The binder covers a helical surface of cytochrome b562 from an unclassified Marinomonas. Lysines and arginines dominate much of this surface, with glutamates at one end and small nonpolar patches among the charges. The binder is a helical minibinder of 89 residues. All structures and binding effects described here are computed predictions, not experimental measurements.

Target sequence: MKRFFATCVCLISTTAFAQGSCEETNLYQYMEDLKTELKSFSFEVKKGDLAQAGTRIDLMKSLLSQSRDEEPFLFREKGLEGEELTLRQSQYQKGIDRLIGQFEKIESAIEKNDAAQVKALLSDVGKSRKKGHRAFNGDC

Starting binder: SEEVEEELDELFEQLLAAVDDQDAQEAIFKQMVRVAYGVEELSEEVEAEIFDAVQEFQLAELRYKNNREKLYQLVQLYIQRFGALIAAQ

Structure prediction before any mutation:
């Protein structure tokens, strides 16, 4: 006679994230994956293992290409529309294209076994990522 | 000096002509800073500020279109801001 009370589980109010957040975007995930690959790349370059580092370039360029097709969350957060959205998206995509081009130069330098040039270009990648985060990622 | 001011005015005309060419606009802003403050090398911090200013200038071009006076005033404010940053270094 006593076995039919299921505890009414209050569905914990976690529906707030259904409104979308920066961390729920594909772009956030691509940038986190890029950060992980770039850390390993940098370590391998410092060890002089250019062959191992070079194996990561195709994945890093692929993550950037997928990022290029995304719209930064900051633009939605600011409510950008029309010509201003188009302009800001173009500025974002140009920043991504610069990064892709930098990795293409790194790939060429690896093919020439030019460790000094690889390190210099990697420094340029770091500067470009910092500028991009300031301009497009906000607090994400 | 008059020569610096004339050179800066010429660079401003080049800046207006470089519509939608962010790389050219960035190079022009860098040259304006070099001319205005007599510096040859720009720090990473100044270059980052120039990068941001170019993006802001492109938005200003969209908003103000053919209002050369407003765009000129904006560029002067950017150049002054860069000078303050240089002086702090």
């Amino acid at each position: 006679m006593k076995r039919f009370f299921a505890t009414c589980v209050c569905l914990i109010s976690t529906t707030a994230f259904a409104q979308g957040s920066c961390e729920e975007t594909n772009l956030y995930q691509y940038m986190e994956d890029l950060k992980t690959e770039l850390k390993s790349f940098s370590f391998e370059v410092k060890k002089g293992d250019l062959a191992q580092a070079g194996t990561r370039i195709d994945l890093m360029k692929s993550l950037l290409s997928q990022s290029r097709d995304e719209e930064p969350f900051l633009f939605r957060e600011k409510g950008l529309e029309g010509e201003e959205l188009t302009l800001r998206q173009s500025q974002y995509q140009k920043g991504i294209d610069r990064l892709i081009g930098q990795f293409e130069k790194i790939e060429s330098a690896i093919e020439k076994n030019d460790a000094a040039q690889v390190k210099a270009l990697l420094s340029d990648v770091g500067k470009s990522r910092k500028k991009g985060h300031r301009a497009f990622n906000g607090d994400c | 000096s008059e020569e610096v001011e004339e050179e800066l005015d010429e660079l401003f005309e080049q800046l207006l002509a470089a519509v939608d060419d962010q790389d050219a606009q960035e190079a022009i802003f860098k040259q304006m800073v070099r001319v205005a403050y007599g510096v040859e090398e720009l720090s990473e911090e100044v270059e980052a500020e120039i990068f941001d200013a170019v993006q802001e200038f492109q938005l200003a071009e969209l908003r103000y279109k053919n209002n050369r006076e407003k765009l000129y005033q904006l560029v002067q404010l950017y150049i002054q801001r860069f000078g303050a940053l240089i002086a702090a270094q």

At the start, binder helix 2 sets Gln22, Asp23 and Glu26 against the target's Lys94 and Arg98. On helix 3, Glu49 and Asp52 pair with target Arg134, Phe51 rests on target Lys131, and Gln55 and Gln58 hydrogen-bond with target Gln91. Further along, binder Leu59 and Leu62 cover target Leu87, and binder Arg63 pairs with target Glu84.

## Variant 1: D52Q

The swap D52Q is predicted to boost binding over the starting design. On binder helix 3, Asp52 forms a salt bridge with target Arg134, whereas the neutral Gln52 simply lies against it. Elsewhere, binder Ala48 meets target Lys130 and Lys131, while helix 2 lets go of target Lys94. A charge at position 52 appears dispensable, and this variant becomes the running best.

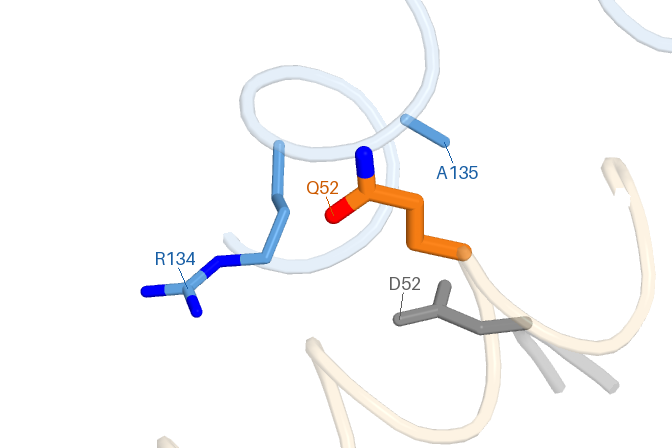
D52Q beside target Arg134 and Ala135, with the old side chain gray, the new one orange and target residues blue. In every panel, a dashed line is a polar contact in that particular model; some don't hold up in repeat predictions, and the text doesn't count them.

## Variant 2: E44W

E44W, also on helix 3, is predicted to destabilize the complex severely. Binder Glu44 touches target Lys127 and pairs with Lys130. Tryptophan keeps the Lys127 contact and reaches target Asp124, but the salt bridge goes, as do the contacts of binder Ala48. The bulky ring may unseat this stretch of helix.

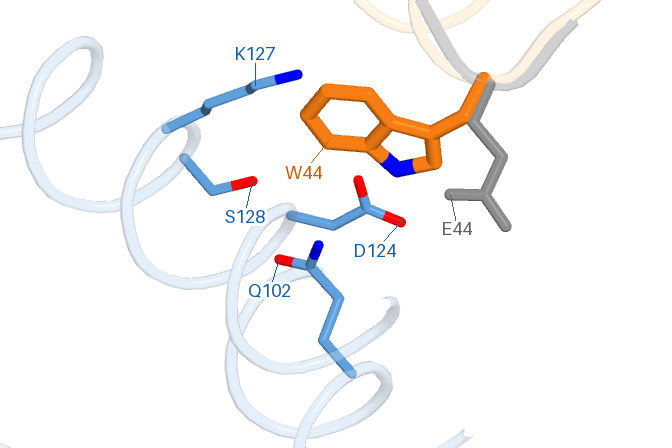
E44W near target Gln102, Asp124, Lys127 and Ser128, with the old binder overlaid on the new pose.

## Variant 3: E44M and R63Y

Together, E44M and R63Y are predicted to diminish binding. Binder Met44 leaves target Lys127 and Lys130 for Asp124, and binder Tyr63 offers target Glu84 a hydrogen bond in place of a salt bridge. The pose also shifts. Losing charge pairs at both ends of helix 3 is a plausible cause, but the swaps cannot be judged separately.

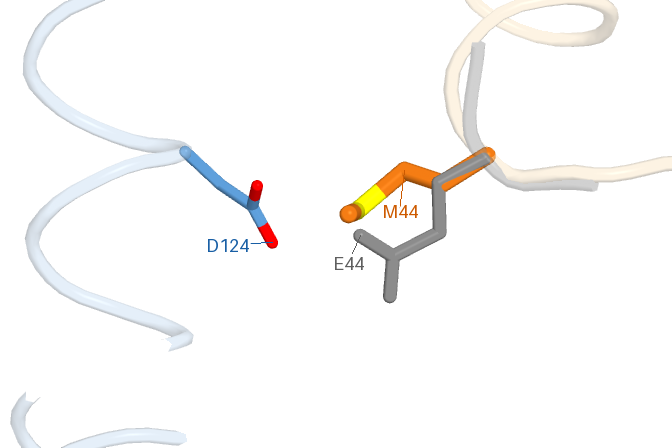
E44M near target Asp124, with the old binder overlaid on the new pose.

## Variant 4: L62F

With L62F, predicted binding diminishes sharply. Leucine and phenylalanine at this late position in helix 3 both contact target Glu83, Glu84 and Leu87, while the distant binder Glu44 loses its bridge to target Lys130. The local contacts do not explain the drop, although a rigid ring may fit less well.

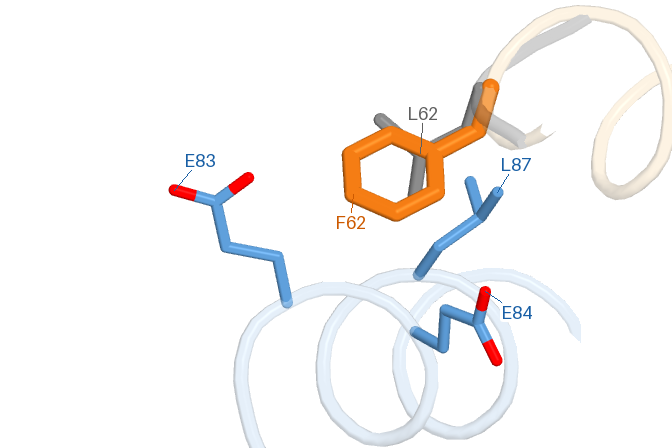
L62F against target Glu83, Glu84 and Leu87.

## Variant 5: E47F

E47F is predicted to destabilize the complex. Glu47, on binder helix 3, only grazes target Lys131, and phenylalanine finds no lasting partner. Salt bridges rearrange too, with binder Glu26 moving from target Lys131 to Arg98. The swap may cost general attraction to this basic surface without burying anything in return.

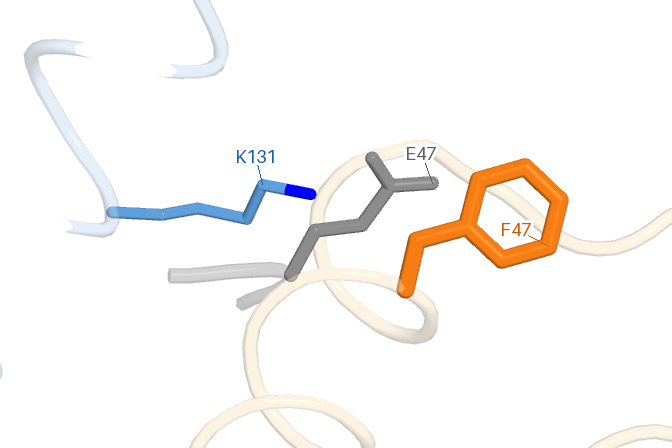
E47F and target Lys131.

## Variant 6: D23E

Predicted binding is essentially unchanged by D23E. On binder helix 2, Asp23 pairs with target Arg98, and the longer glutamate reaches Lys94 as well. An exposed salt bridge may barely repay the cost of ordering flexible side chains. The running best still carries only D52Q.

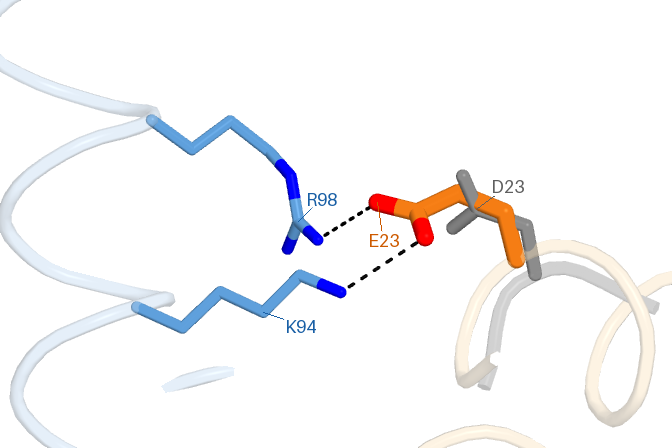
D23E with target Lys94 and Arg98.

## Variant 7: Q52L and Q55L

The pair Q52L and Q55L is predicted to stabilize the complex. In the middle of helix 3, Leu52 retains contact with target Arg134 and adds Ala135. Binder Leu55 gives up glutamine's side-chain hydrogen bond to target Gln91, but preserves the backbone hydrogen bond and the packing against Gln91 and Phe136. Binder Gln22 also returns to target Lys94.

Leucines probably suit the nonpolar patch at target Ala135 and Phe136, though neither swap can take the credit alone. Both enter the running best.

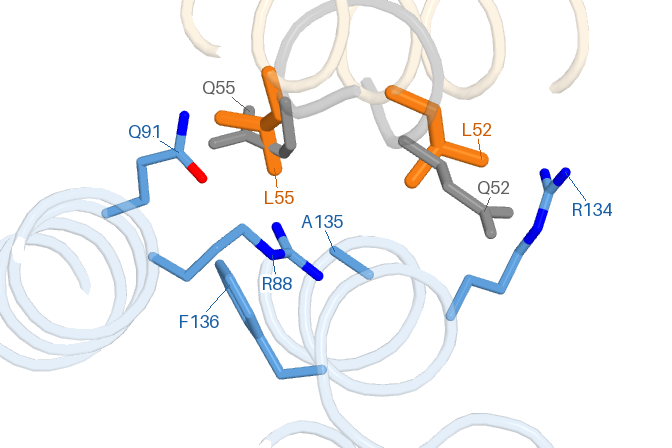
Q52L and Q55L among target Arg88, Gln91, Arg134, Ala135 and Phe136.

## Variant 8: R68P

R68P leaves the predicted stability of the complex about where it was. Position 68 lies on binder helix 4, where neither arginine nor proline makes sustained contact with the target, which probably explains the indifference. The swap is not kept.

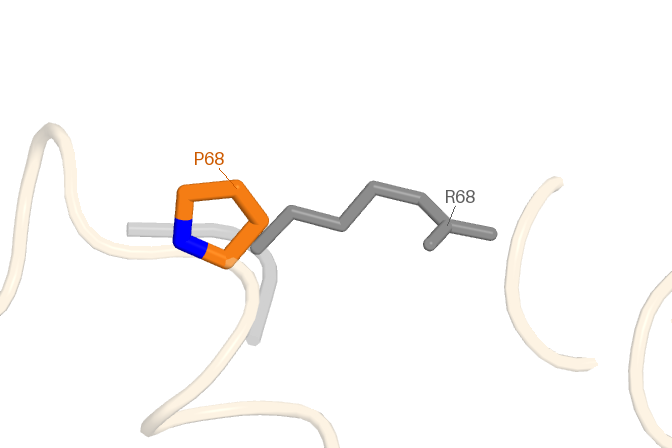
R68P, with no target residue near enough to be drawn.

## Variant 9: L55R

Introducing L55R is predicted to diminish binding greatly. Binder Arg55 holds on to target Gln91 but loses leucine's contact with Phe136, and binder Gln22 and Ala48 lose contacts too. Uncovering the aromatic ring while bringing positive charge to an already basic surface is the likely problem.

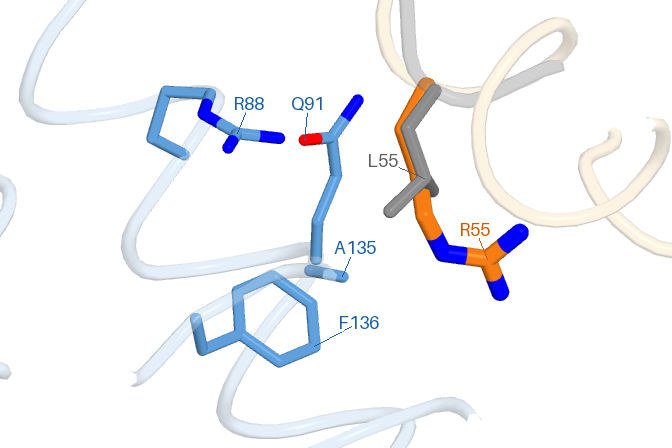
L55R among target Arg88, Gln91, Ala135 and Phe136.

## Variant 10: E44Y

E44Y has little effect on predicted binding and is not retained. In the running best, binder Glu44 touches target Lys127 but no longer pairs with Lys130. Tyrosine keeps that contact, hydrogen-bonds to the Lys127 backbone and reaches target Lys131. It may be tolerated where tryptophan is not because it is smaller, or because there is now no salt bridge to lose.

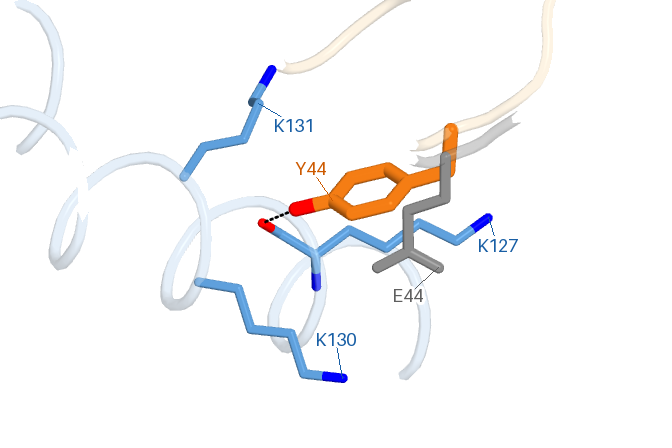
E44Y beside target Lys127, Lys130 and Lys131.

## Variant 11: Q22A

The helix 2 swap Q22A is predicted to destabilize the complex. Binder Gln22 lies against target Lys94, and alanine is too short to maintain the contact. Since no other contact changes, this packing seems to matter.

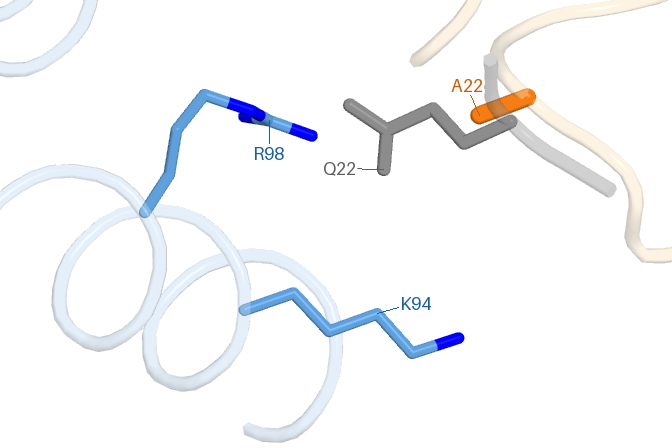
Q22A near target Lys94 and Arg98.

## Variant 12: L55H

Predicted binding holds steady with L55H. Like leucine, histidine contacts target Gln91 and Phe136 and keeps the backbone hydrogen bond. Set beside the arginine result, this suggests that covering Phe136 matters more than being strictly nonpolar. Leu55 stays in the running best.

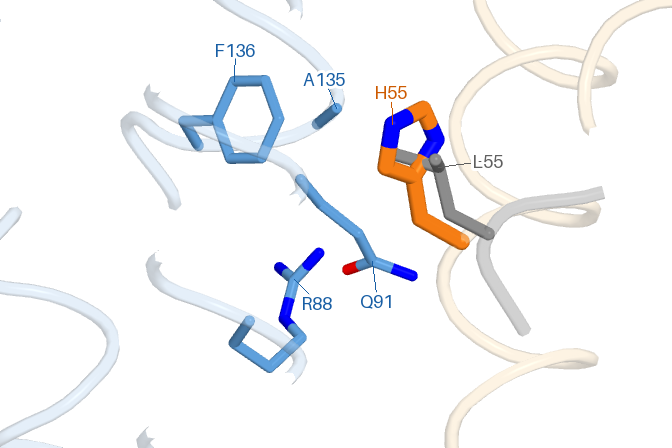
L55H among target Arg88, Gln91, Ala135 and Phe136.

## Variant 13: A48W

A48W is predicted to destabilize the complex markedly. Ala48, on binder helix 3, touches target Lys131, while tryptophan also reaches Gly95, Arg98 and Ser128. However, binder Glu44 comes off target Lys127, and binder Leu52 comes off target Arg134. The large ring seems to win its contacts by prying its neighbours away.

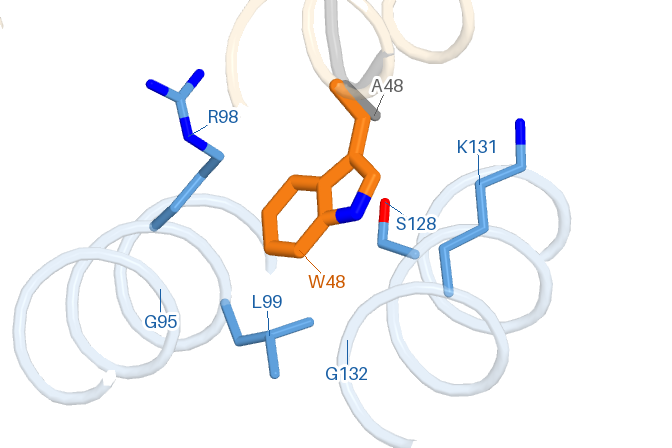
A48W near target Gly95, Arg98, Leu99, Ser128, Lys131 and Gly132, with the old binder overlaid on the new pose.

## Variant 14: F51Y

F51Y is predicted to boost binding and joins the running best. Either ring extends from helix 3 to lie against target Lys131, and no new hydrogen bond appears, so the contacts leave the gain unexplained. One possibility is that the hydroxyl suits the polar surroundings while the ring preserves the packing.

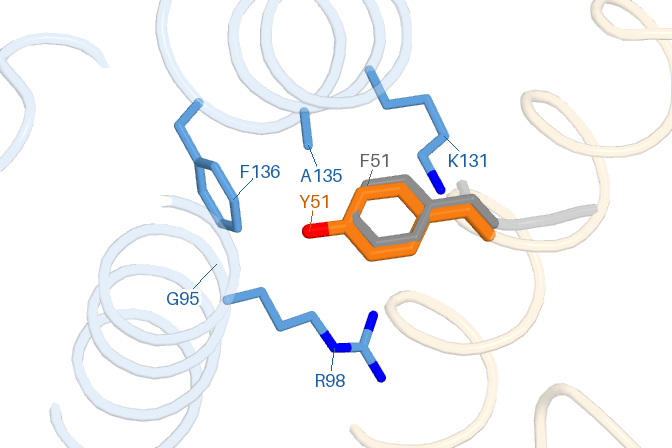
F51Y among target Gly95, Arg98, Lys131, Ala135 and Phe136.

## Variant 15: A48D and Y51I

Combining A48D with Y51I is predicted to diminish binding steeply. Binder Asp48 adds a salt bridge to target Lys131, and binder Ile51 still touches that lysine, but binder Asp23 loses its bridge to target Lys94. Stripping water from the aspartate or removing the flat ring could each outweigh the new pairing; this variant cannot distinguish them.

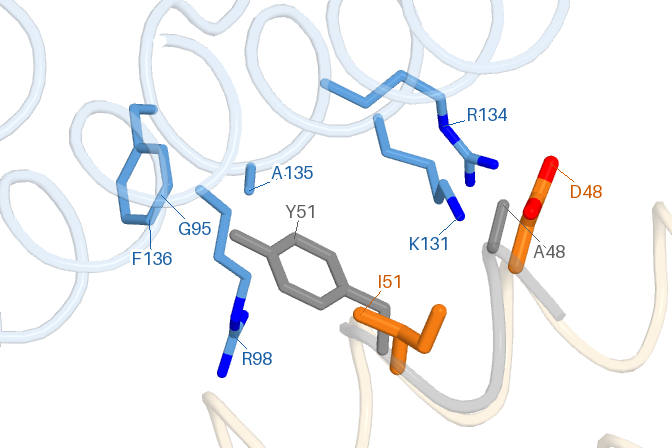
A48D and Y51I with target Gly95, Arg98, Lys131, Arg134, Ala135 and Phe136.

## Variant 16: E26R and Y51F

E26R and Y51F together are predicted to destabilize the complex strongly. On helix 2, Glu26 pairs with target Arg98, whereas Arg26 sits close to the similarly charged target Lys131. Binder Phe51 keeps the ring contact with that lysine, while binder Asp23, Gln58 and Leu59 lose contacts. Y51F undoes the gain of variant 14, and charge repulsion probably deepens the loss.

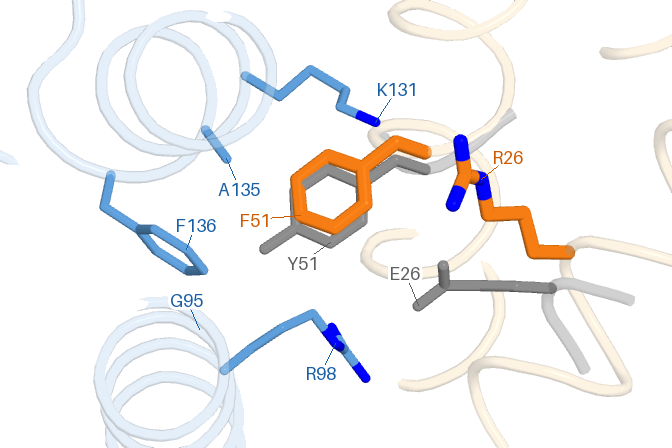
E26R and Y51F with target Gly95, Arg98, Lys131, Ala135 and Phe136.

## Variant 17: A48L

A48L makes no appreciable difference to predicted binding. Leucine extends alanine's contact with target Lys131 to Lys130 and Arg134. Unlike tryptophan, it appears to fit without displacing its neighbours, but the extra contact brings no evident benefit, and binder Ala48 remains.

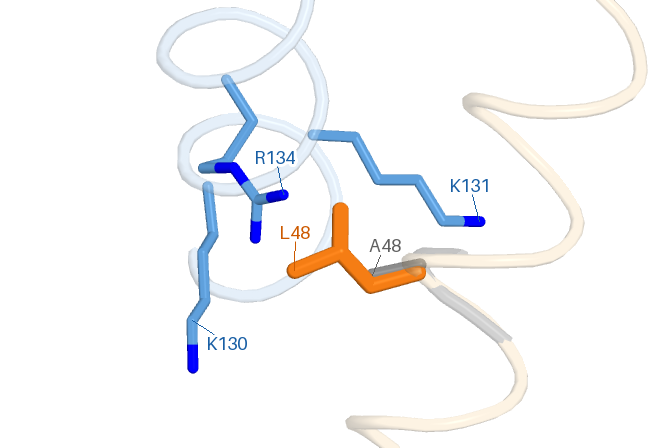
A48L against target Lys130, Lys131 and Arg134.

## Variant 18: L55I

L55I is predicted to diminish binding. Isoleucine preserves the interactions with target Gln91 but, like arginine, loses Phe136. Because it matches leucine in size and is also nonpolar, shape is the likely cause: it branches closer to the backbone.

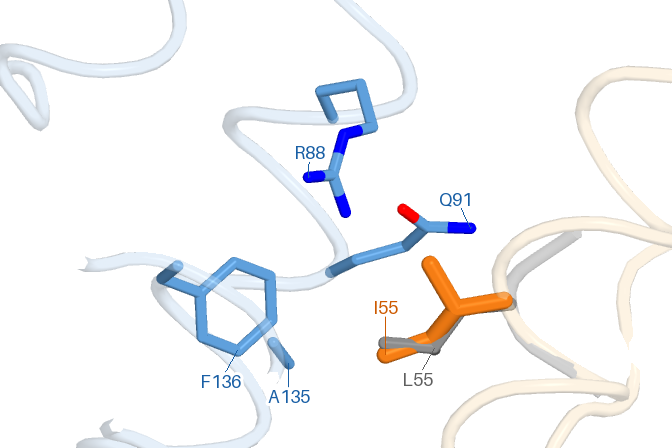
L55I among target Arg88, Gln91, Ala135 and Phe136.

## What the target asks of a binder

The overall best is variant 14, which carries F51Y, D52L and Q55L relative to the start and is predicted to bind far better.

Final binder: SEEVEEELDELFEQLLAAVDDQDAQEAIFKQMVRVAYGVEELSEEVEAEIYLAVLEFQLAELRYKNNREKLYQLVQLYIQRFGALIAAQ

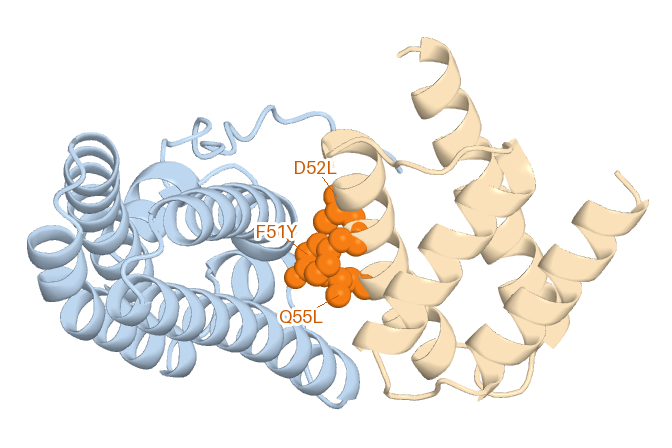
The final complex, with the target pale blue, the binder pale orange and side chains that differ from the start as orange spheres.

The predictions favor a well-packed centre on binder helix 3: tyrosine at 51 against target Lys131, leucine at 52 against target Arg134 and Ala135, and leucine or histidine at 55, reaching target Phe136 as well as Gln91. Beyond it, binder Gln58, Leu59 and Leu62 cover target Leu87, with leucine much preferred to phenylalanine at 62.

Around this centre, the favored design matches the target's charges. Acidic side chains at binder positions 23 and 26 face the target's Lys94 and Arg98 patch, supported by binder Gln22. Binder Glu49 pairs with target Arg134 and binder Arg63 with target Glu84, although neither is tested alone.

The predictions argue against tryptophan at 44 or 48, phenylalanine at 47, alanine at 22, arginine or isoleucine at 55, and probably positive charge at 26. They favor side chains that fit the surface and leave neighbouring contacts intact over those that merely touch more of it.